Mutating a minibinder against a COG1058 family enzyme

The target was the COG1058 family ADP-ribose pyrophosphatase / nicotinamide-nucleotide amidase from Spirochaetota, possibly one domain of it: MAIAESCTGGRVLAQLTAVPGSSAVLWGGVVSYSNESKVTLLGVETDLIGKNGAVSPEVAIAMARGIQRRSKTDWAVAVTGIAGPSGGSIEKPVGTIWVGCCDSSGNNSVRLQHFDGDRSLVQKWATEETLKVLLEMVDNA

The starting design was a 64-residue minibinder: SHIRKMFIRDFLIFLRIRKLAREGELDEAERRGEALERELAGERNPDRRRYGDLTRALLEEIRQ

A model of the two together, with the target as the first chain:
């Protein structure tokens, strides 16, 4: 499996690597924090970010597909969102999180969550949601 | 492969059980841990047995 993070800052990878045997299941991943790094590291299209914003189902799937293509793993998951305390809008308030998940067979999944907490709690819950979405895709495959 | 899927699944289930235990959700951690332990009972694959052993150790800590 492979991971593309943004607002979680490496927390998903840290949780995975803390478990014994992670080297047998985890290819690795990236923290594509800036919009430019999503383009450079993951091949997310600039126009996609411009049209939908970085915190969107379209960019979450594009991030997951980008890391899946680079890793050639069976599953990939990505997370993008607004941890706060600033950066929210009426349409995408602070705590808005999109998780994108995909497999090597062309299946995609997306999930929207809204977490009401400070920056640290939003990052924690976004990390946990990312792992939950990944498990659900693997379990239902 | 089917074996790789099952190993990834076991890994992610164990991670969830450990998170539940750390957060004080001990009854739920124990229920899920016992289910995974039962599923892995008698498992001969060493990679899958690892998570059976780790789950048993975690449940022993919870029960203290």
């Amino acid at each position: 499996m492979a991971i593309a993070e943004s607002c979680t800052g490496g927390r998903v990878l840290a949780q995975l690597t803390a478990v014994p045997g992670s080297s047998a299941v985890l290819w690795g991943g990236v923290v594509s924090y800036s919009n430019e790094s999503k383009v450079t590291l993951l091949g997310v299209e600039t126009d996609l970010i411009g049209k939908n914003g970085a915190v969107s189902p379209e960019v979450a799937i594009a991030m997951a597909r980008g890391i899946q293509r680079r890793s050639k793993t069976d599953w990939a998951v990505a997370v993008t969102g607004i941890a706060g305390p600033s950066g929210g809008s009426i349409e995408k308030p602070v705590g808005t999180i999109w998780v994108g998940c995909c497999d090597s067979s062309g299946n995609n999944s997306v999930r929207l969550q809204h977490f009401d907490g400070d920056r640290s709690l939003v990052q924690k819950w976004a990390t946990e949601e990312t792992l939950k979405v990944l498990l659900e895709m693997v379990d239902n495959a | 492969s089917h074996i790789r899927k099952m190993f990834i699944r076991d890994f992610l289930i164990f991670l969830r059980i450990r998170k539940l235990a750390r957060e004080g959700e001990l009854d739920e951690a124990e229920r899920r841990g016992e289910a995974l332990e039962r599923e892995l009972a008698g498992e001969r694959n060493p990679d899958r047995r690892r998570y059976g052993d780790l789950t048993r150790a975690l449940l022993e800590e919870i029960r203290q």

The site was a largely helical surface with a hydrophobic middle, covered by the binder's first helix. Binder Ile8, Phe11 and Leu12 lay against target residues including Met1, Leu16, Val25, Trp75 and Leu135. At one end, binder Lys5 and Arg9 met the target's C-terminal residues; at the other, binder Lys19 and Glu23 paired with target Glu128 and Lys124. The binder's third helix touched the target loop at Pro20 and Gly21.

All structures were computed, as was every verdict on whether binding improved, weakened or held; nothing was measured. Each design was made from the best one so far, called the incumbent, and its mutations were carried forward only if it ranked better.

1. The mutation p.Phe14Trp ranked worse than the starting design. Both rings rested on target Val19, so the larger indole found no new partner, while binder Arg18 lost its hydrogen bond to the backbone of target Ala18. The added bulk may have disturbed this edge of the interface. The starting design remained the incumbent.

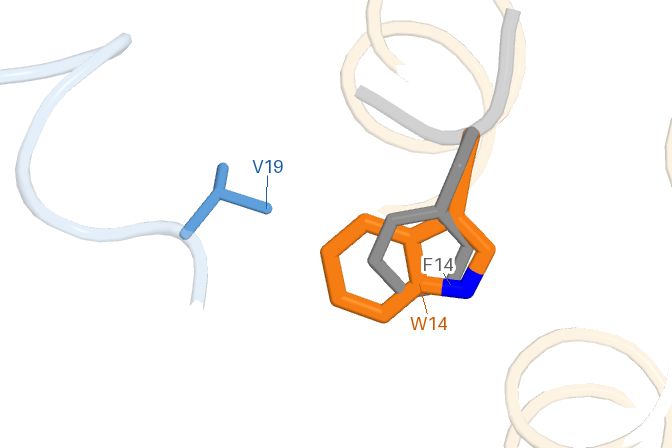
The mutation p.Phe14Trp beside target Val19, with the old side chain in gray, the new one in orange and the target in blue. In every panel, a dashed line is a polar contact in that particular model; only those that persist from model to model count as bonds in the text.

2. With p.Ile8Val/p.Leu12Ala, the design ranked far worse and was dropped. Binder Ile8 had packed against target Val25, Trp75 and Val138, and binder Leu12 against target Met1, Leu134 and Leu135. The mutant could not be placed reliably on the target, leaving no new contacts to read. Shortening both side chains plausibly left the hydrophobic middle underfilled, although neither mutation could be blamed alone.

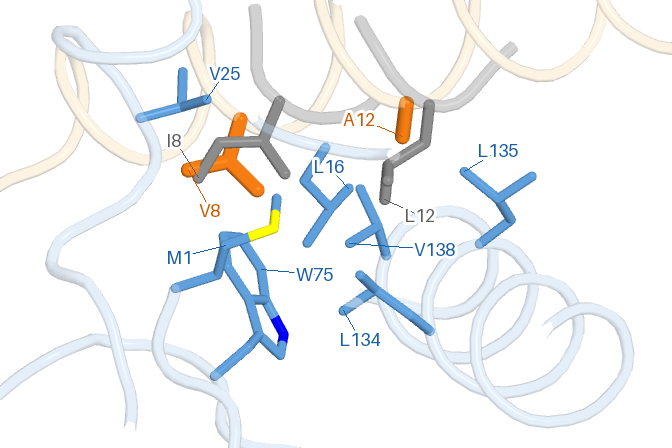
The pair p.Ile8Val/p.Leu12Ala with target Met1, Val25, Trp75, Leu134, Leu135 and Val138.

3. The design carrying p.Leu15Ser ranked far better and became the incumbent. Leucine had touched target Val19 and Leu131, whereas serine hydrogen-bonded to target Gln15. Binder Lys19 moved from target Glu128 to Gln15, giving up its salt bridge; binder Lys5 gained contact with target Asp139; and binder Arg18 lost its bond to the target backbone. A small polar side chain may have let the helix settle more comfortably beside the target's glutamine.

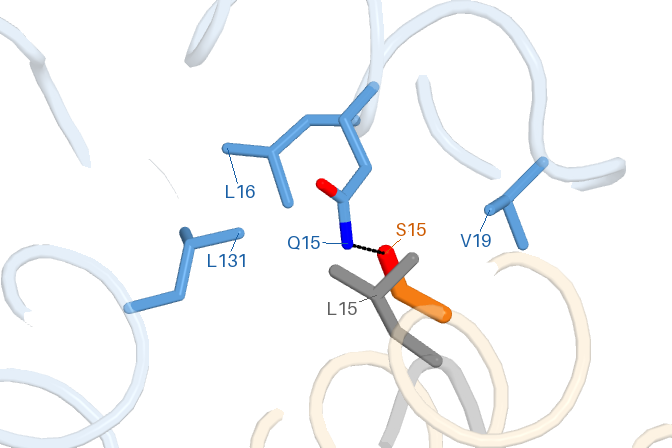
The mutation p.Leu15Ser among target Gln15, Leu16, Val19 and Leu131.

4. After p.Ile8Ala the design ranked about the same, so the incumbent stood. Of the isoleucine's three target partners, Val25, Trp75 and Val138, alanine kept only Trp75. Binder Arg4 exchanged a hydrogen bond to the backbone of target Ala24 for a salt bridge with target Asp74. Bulk at position 8 appeared dispensable, at least with binder Leu12 intact.

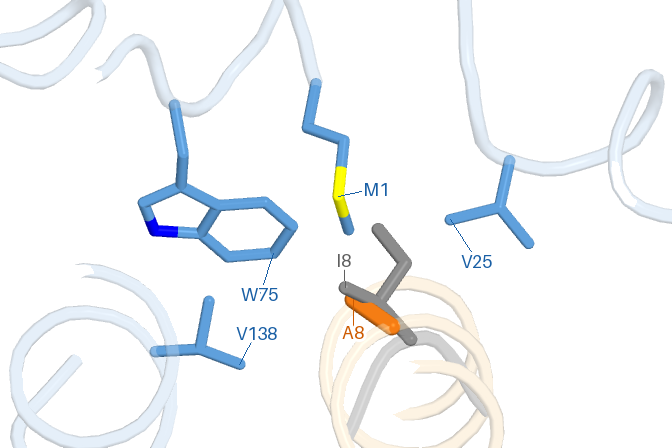
The mutation p.Ile8Ala facing target Met1, Val25, Trp75 and Val138.

5. The p.Lys19Ile design ranked level with the incumbent and was not kept. Isoleucine touched target Gln15, as lysine had, and also target Glu128. Binder Arg16 gained a salt bridge to that glutamate, and binder Arg18 replaced binder Ser15 as hydrogen-bond partner to target Gln15. This polar edge seemed to accept several arrangements about equally.

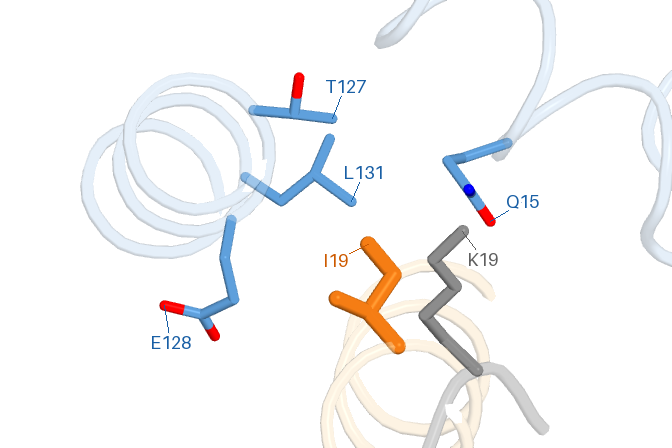
The mutation p.Lys19Ile near target Gln15, Thr127, Glu128 and Leu131.

6. Together, p.Arg4Ile/p.Lys5Arg ranked far worse, and both were discarded. Binder Arg4 had hydrogen-bonded to the backbone of target Ala24; isoleucine, with no side-chain donor, made no lasting contact. Arginine at position 5 still lay against target Trp75, Val138 and Ala141, but bonded to the backbone of Val138 and Asp139 where lysine had used Asp139 and Ala141. The loss at position 4 looked the likelier cause, though this design did not isolate it.

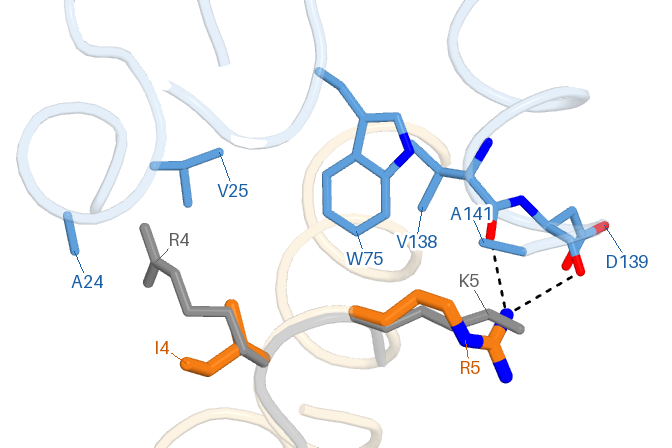
The pair p.Arg4Ile/p.Lys5Arg with target Ala24, Trp75, Val138, Asp139 and Ala141.

7. The ranking was essentially unchanged by p.Phe7Tyr, and the incumbent stayed. Tyrosine covered target Ala24 and Val25 just as phenylalanine had, while binder Arg4 picked up a salt bridge with target Asp74. The added hydroxyl was apparently accommodated without finding a useful partner.

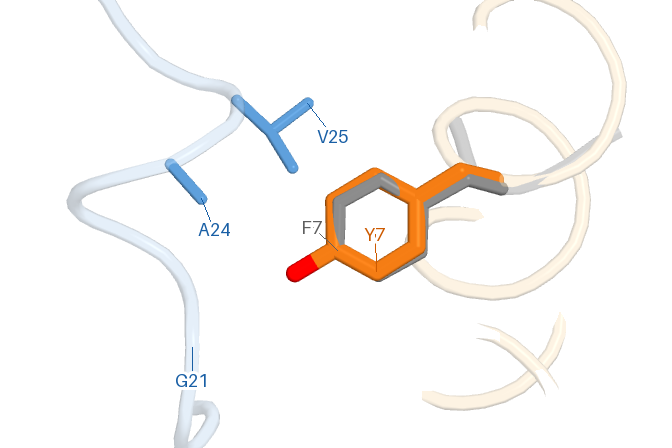
The mutation p.Phe7Tyr beside target Gly21, Ala24 and Val25.

8. The combination p.Arg4Leu/p.Phe11Tyr ranked far worse and was set aside. No dependable model of the complex emerged. In the incumbent, binder Phe11 sat among target Met1, Leu16, Val19, Ser22 and Val25, a mostly nonpolar setting where burying a hydroxyl could be costly. Leucine at position 4 also could not reproduce the arginine's hydrogen bond to target Ala24. Either mutation, or both, might have been responsible.

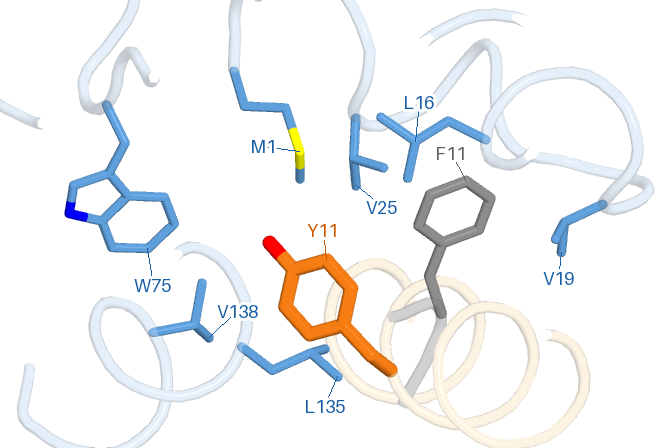
The mutation p.Phe11Tyr with target residues including Met1, Leu16, Val19 and Val25.

9. A design with p.Phe14Leu/p.Arg18Tyr ranked about equal to the incumbent, which it did not replace. Leucine preserved the contact with target Val19, suggesting that position 14 needed no aromatic ring. Tyrosine lay on target Val19 and Pro20, where arginine had touched target Ala18. Binder Lys19 regained its salt bridge with target Glu128, while binder Ser15 and Tyr51 lost hydrogen bonds, so gains and losses may have cancelled.

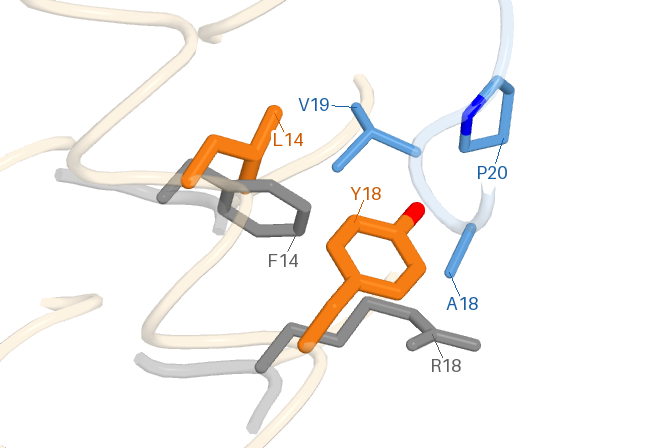
The pair p.Phe14Leu/p.Arg18Tyr with target Ala18, Val19 and Pro20.

10. With p.Leu12Val the design ranked much as before, and leucine was retained. Valine still reached target Met1 and Leu135, and traded target Leu134 for Leu131. Nearby, binder Phe11 gained target Leu26 and binder Ile8 lost target Val138. The hydrophobic middle seemed able to repack around a somewhat smaller branched side chain.

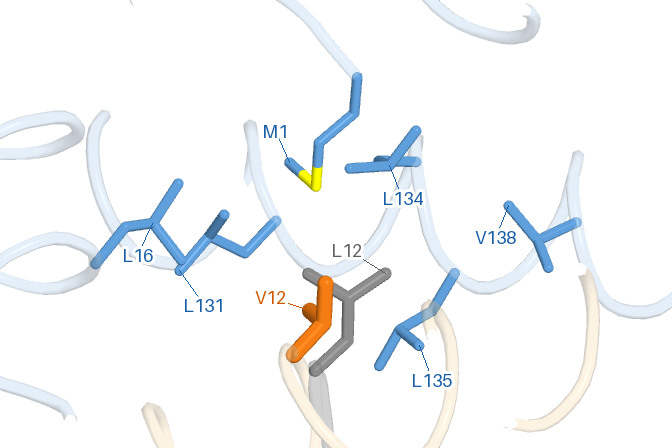
The mutation p.Leu12Val among target Met1, Leu131, Leu134 and Leu135.

11. The double mutation p.Arg4Lys/p.Lys5Met ranked far worse and went no further. Lysine at position 4 lost the bond to target Ala24 and only grazed target Asp74. Methionine at position 5 kept target Val138 and Ala141, but lost contact with Trp75 and Asp139, along with the hydrogen bonds to the target backbone. Carbonyls at the end of a helix favor a positively charged donor, so removing one was a plausible cause, though position 4 had changed too.

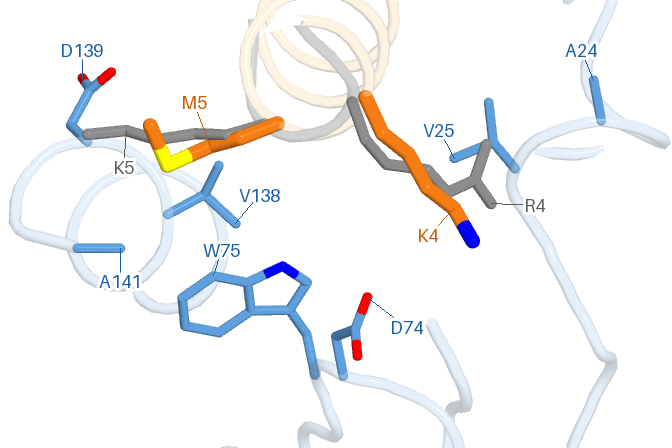
The pair p.Arg4Lys/p.Lys5Met with target Ala24, Asp74, Trp75, Val138, Asp139 and Ala141.

12. With p.Arg16Gly/p.Arg18Leu, the design ranked better and took over as incumbent, retaining Ser15. Binder Arg16 had sat near the like charge of target Lys132; glycine removed that pairing and scarcely brushed target Gln15. Leucine at position 18 kept target Ala18 and added Val19, a nonpolar match, while binder Lys19 re-formed its salt bridge with target Glu128. Less repulsion or better packing may have outweighed the loss of contacts with target Ala24 and Pro20, but the two mutations were not separated.

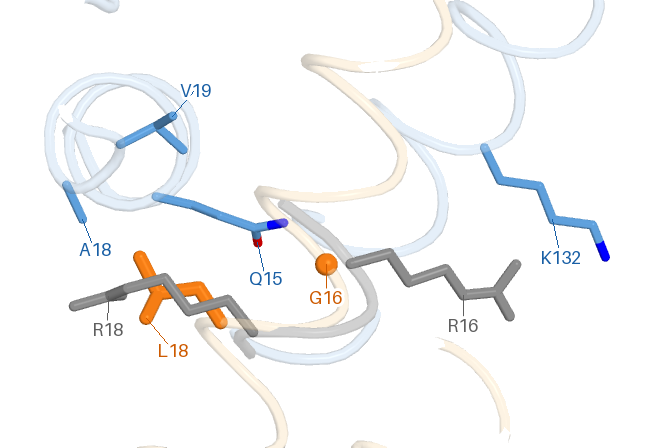
The pair p.Arg16Gly/p.Arg18Leu near target Gln15, Ala18, Val19 and Lys132.

13. The p.Arg4His/p.Arg9Met design ranked far worse, leaving the incumbent in place. Binder Arg4 had been only lightly touching target Ala24 and Asp74, and histidine held no consistent contact. Binder Arg9 had formed a salt bridge with target Asp139, whereas methionine turned up against target Val19, with the binder docked differently. The two arginines may have helped orient the helix, though their separate shares were unknown.

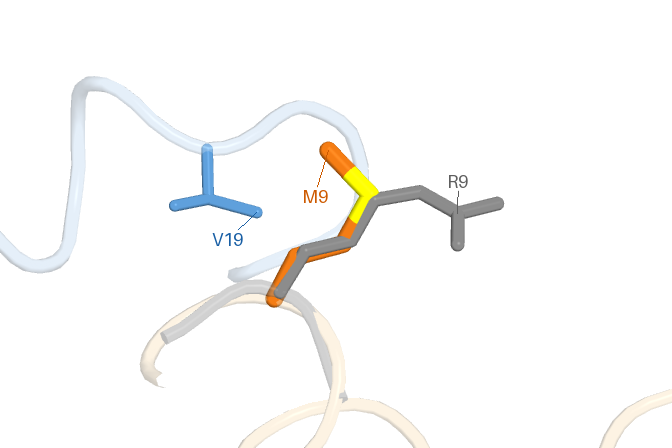
The mutation p.Arg9Met by target Val19, with the old binder superimposed on the new pose.

14. Combining p.Arg4Lys/p.Lys19Ala gave a design that ranked about the same and was not adopted. Lysine at position 4 formed a salt bridge with target Asp74, which arginine had only skimmed. Alanine at position 19 stayed against target Gln15 but could not pair with target Glu128. The tolerance of lysine at position 4 pointed toward p.Lys5Met as the trouble in design 11, although the backgrounds differed.

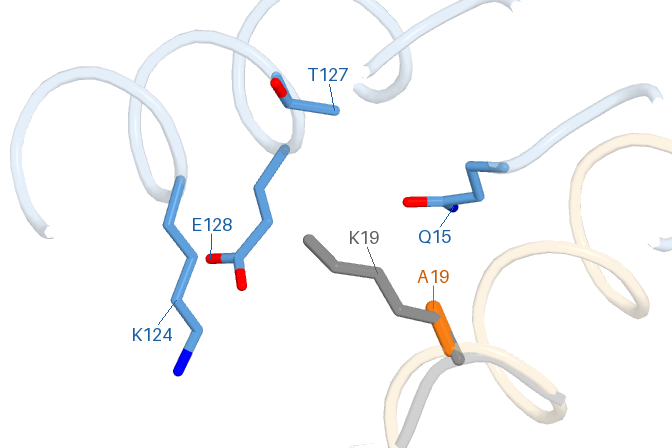
The mutation p.Lys19Ala with target Gln15, Lys124, Thr127 and Glu128.

15. Tried on this incumbent, p.Ile8Ala again ranked about level, and isoleucine stayed. Alanine touched target Trp75 and Val138 but no longer Val25. Binder Phe11 gained target Leu26, and binder Leu54 returned to target Pro20. Small adjustments elsewhere may have made up for the shorter side chain.

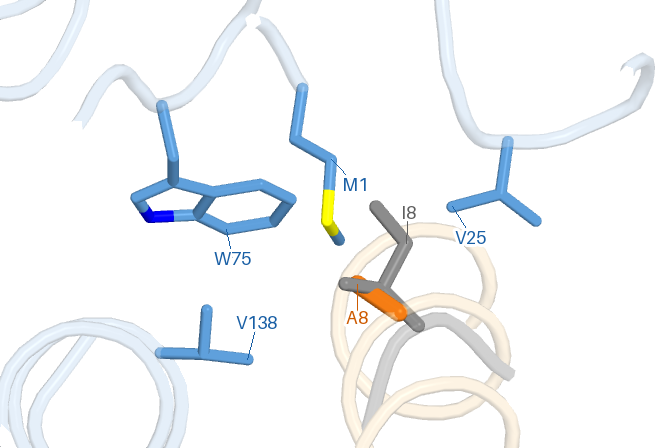
The mutation p.Ile8Ala among target Met1, Val25, Trp75 and Val138.

16. The mutation p.Phe7Val ranked better and was carried forward in a new incumbent. Phenylalanine had lain across target Ala24 and Val25, while valine only just reached Val25. Binder Leu54 regained target Pro20, but that had also happened in design 15 without benefit. The contacts therefore did not explain the gain. Since tyrosine had matched phenylalanine, a large ring of either kind may have hindered the seating of the helix.

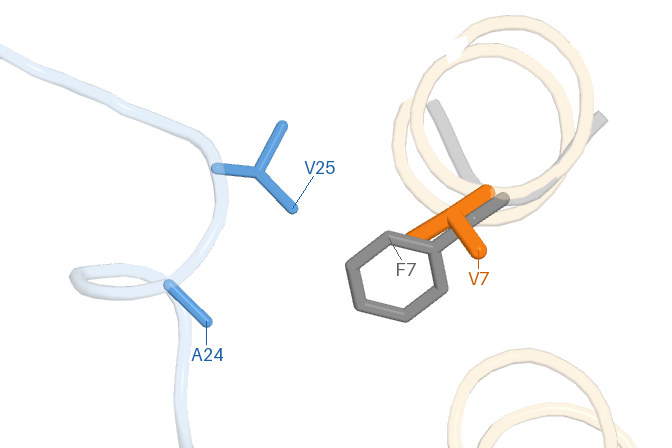
The mutation p.Phe7Val beside target Ala24 and Val25.

17. The pair p.Lys5Arg/p.Lys19Ala ranked on a par with the incumbent and was not retained. Arginine kept target Trp75, Val138 and Ala141 as neighbors, and bonded to the backbone of target Val138 and Asp139 instead of Ala141. Alanine at position 19 lost the salt bridge to target Glu128. Either positive side chain seemed to serve at position 5, which strengthened the suspicion that p.Arg4Ile had hurt design 6.

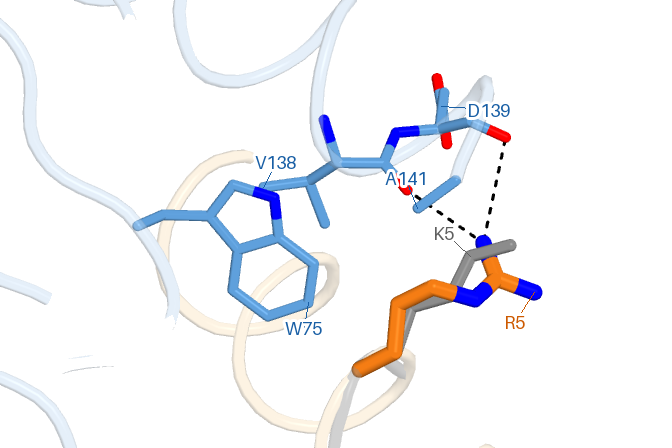
The mutation p.Lys5Arg with target Trp75, Val138, Asp139 and Ala141.

18. After p.Glu23Asp the ranking hardly moved, and glutamate was kept. It had formed a salt bridge with target Lys124 while lying near the like charge of target Glu128. The shorter aspartate made only glancing contact with that lysine, and binder Lys19 also lost its salt bridge. Giving up attraction and repulsion together may have left little net change.

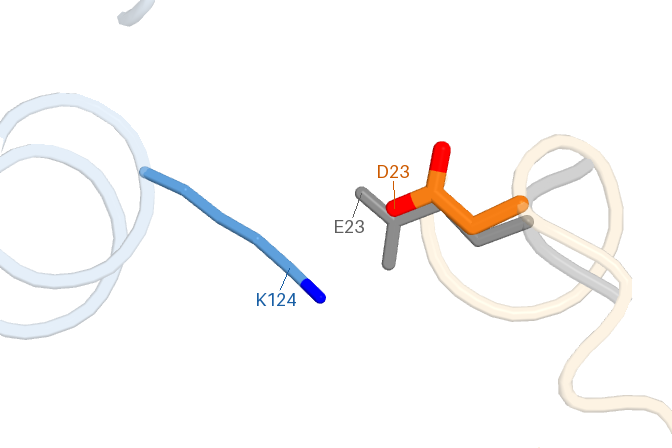
The mutation p.Glu23Asp near target Lys124.

19. On its own, p.Lys19Ala ranked about the same, so the incumbent held. Alanine preserved the contact with target Gln15 and lost the salt bridge to target Glu128, while binder Ser15 lost a hydrogen bond to target Gln15. Neither interaction appeared essential, which suggested that design 3 owed more to removing the leucine than to that bond.

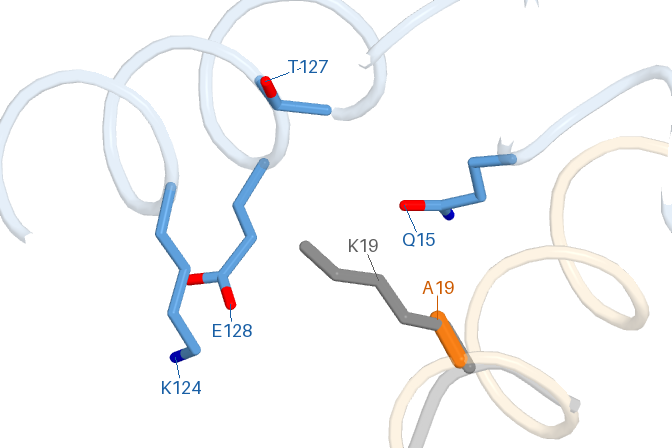
The mutation p.Lys19Ala beside target Gln15, Lys124, Thr127 and Glu128.

The best overall was design 16, which ranked far better than the start and had a confidently predicted interface. It carried p.Phe7Val/p.Leu15Ser/p.Arg16Gly/p.Arg18Leu: SHIRKMVIRDFLIFSGILKLAREGELDEAERRGEALERELAGERNPDRRRYGDLTRALLEEIRQ

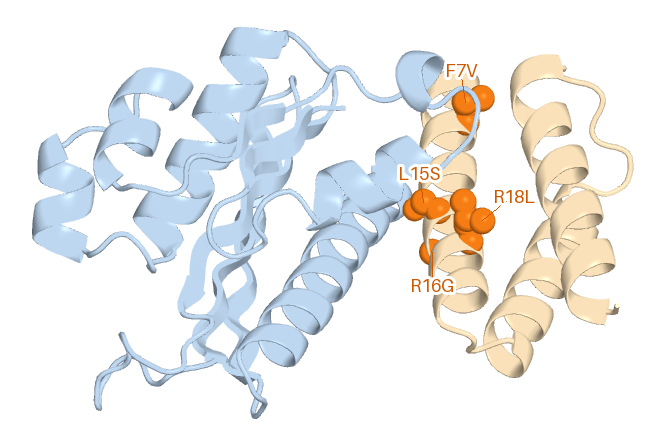
The whole final complex, with the target in pale blue, the binder in pale orange and side chains that differ from the start as orange spheres.

The predictions favored a helix that laid binder Phe11 and Leu12 into the hydrophobic surface around target Met1, Leu16, Val25 and Leu135. Position 12 accepted valine and position 8 accepted alanine, but valine at 8 with alanine at 12 ranked far worse. Phenylalanine remained the safer choice at 11, although tyrosine was tested there only alongside another mutation. Over target Val19, binder position 14 suited phenylalanine or leucine, and tryptophan was disfavored.

Near the binder's N terminus, the predictions favored positive side chains: arginine or lysine at 4, near target Ala24 and Asp74; lysine or arginine at 5, against the target's C-terminal backbone; and arginine at 9, opposite target Asp139. Every design that gave up one of these charges ranked far worse, though each carried two mutations. The salt bridges from binder positions 19 and 23 mattered little to predicted binding.

Elsewhere, the favored side chains were smaller ones: above all serine at 15 beside target Gln15, along with valine at 7 and, as a pair, glycine at 16 and leucine at 18. The predictions thus argued for preserving the hydrophobic middle and the positive cluster while avoiding bulk at binder positions 7 and 15.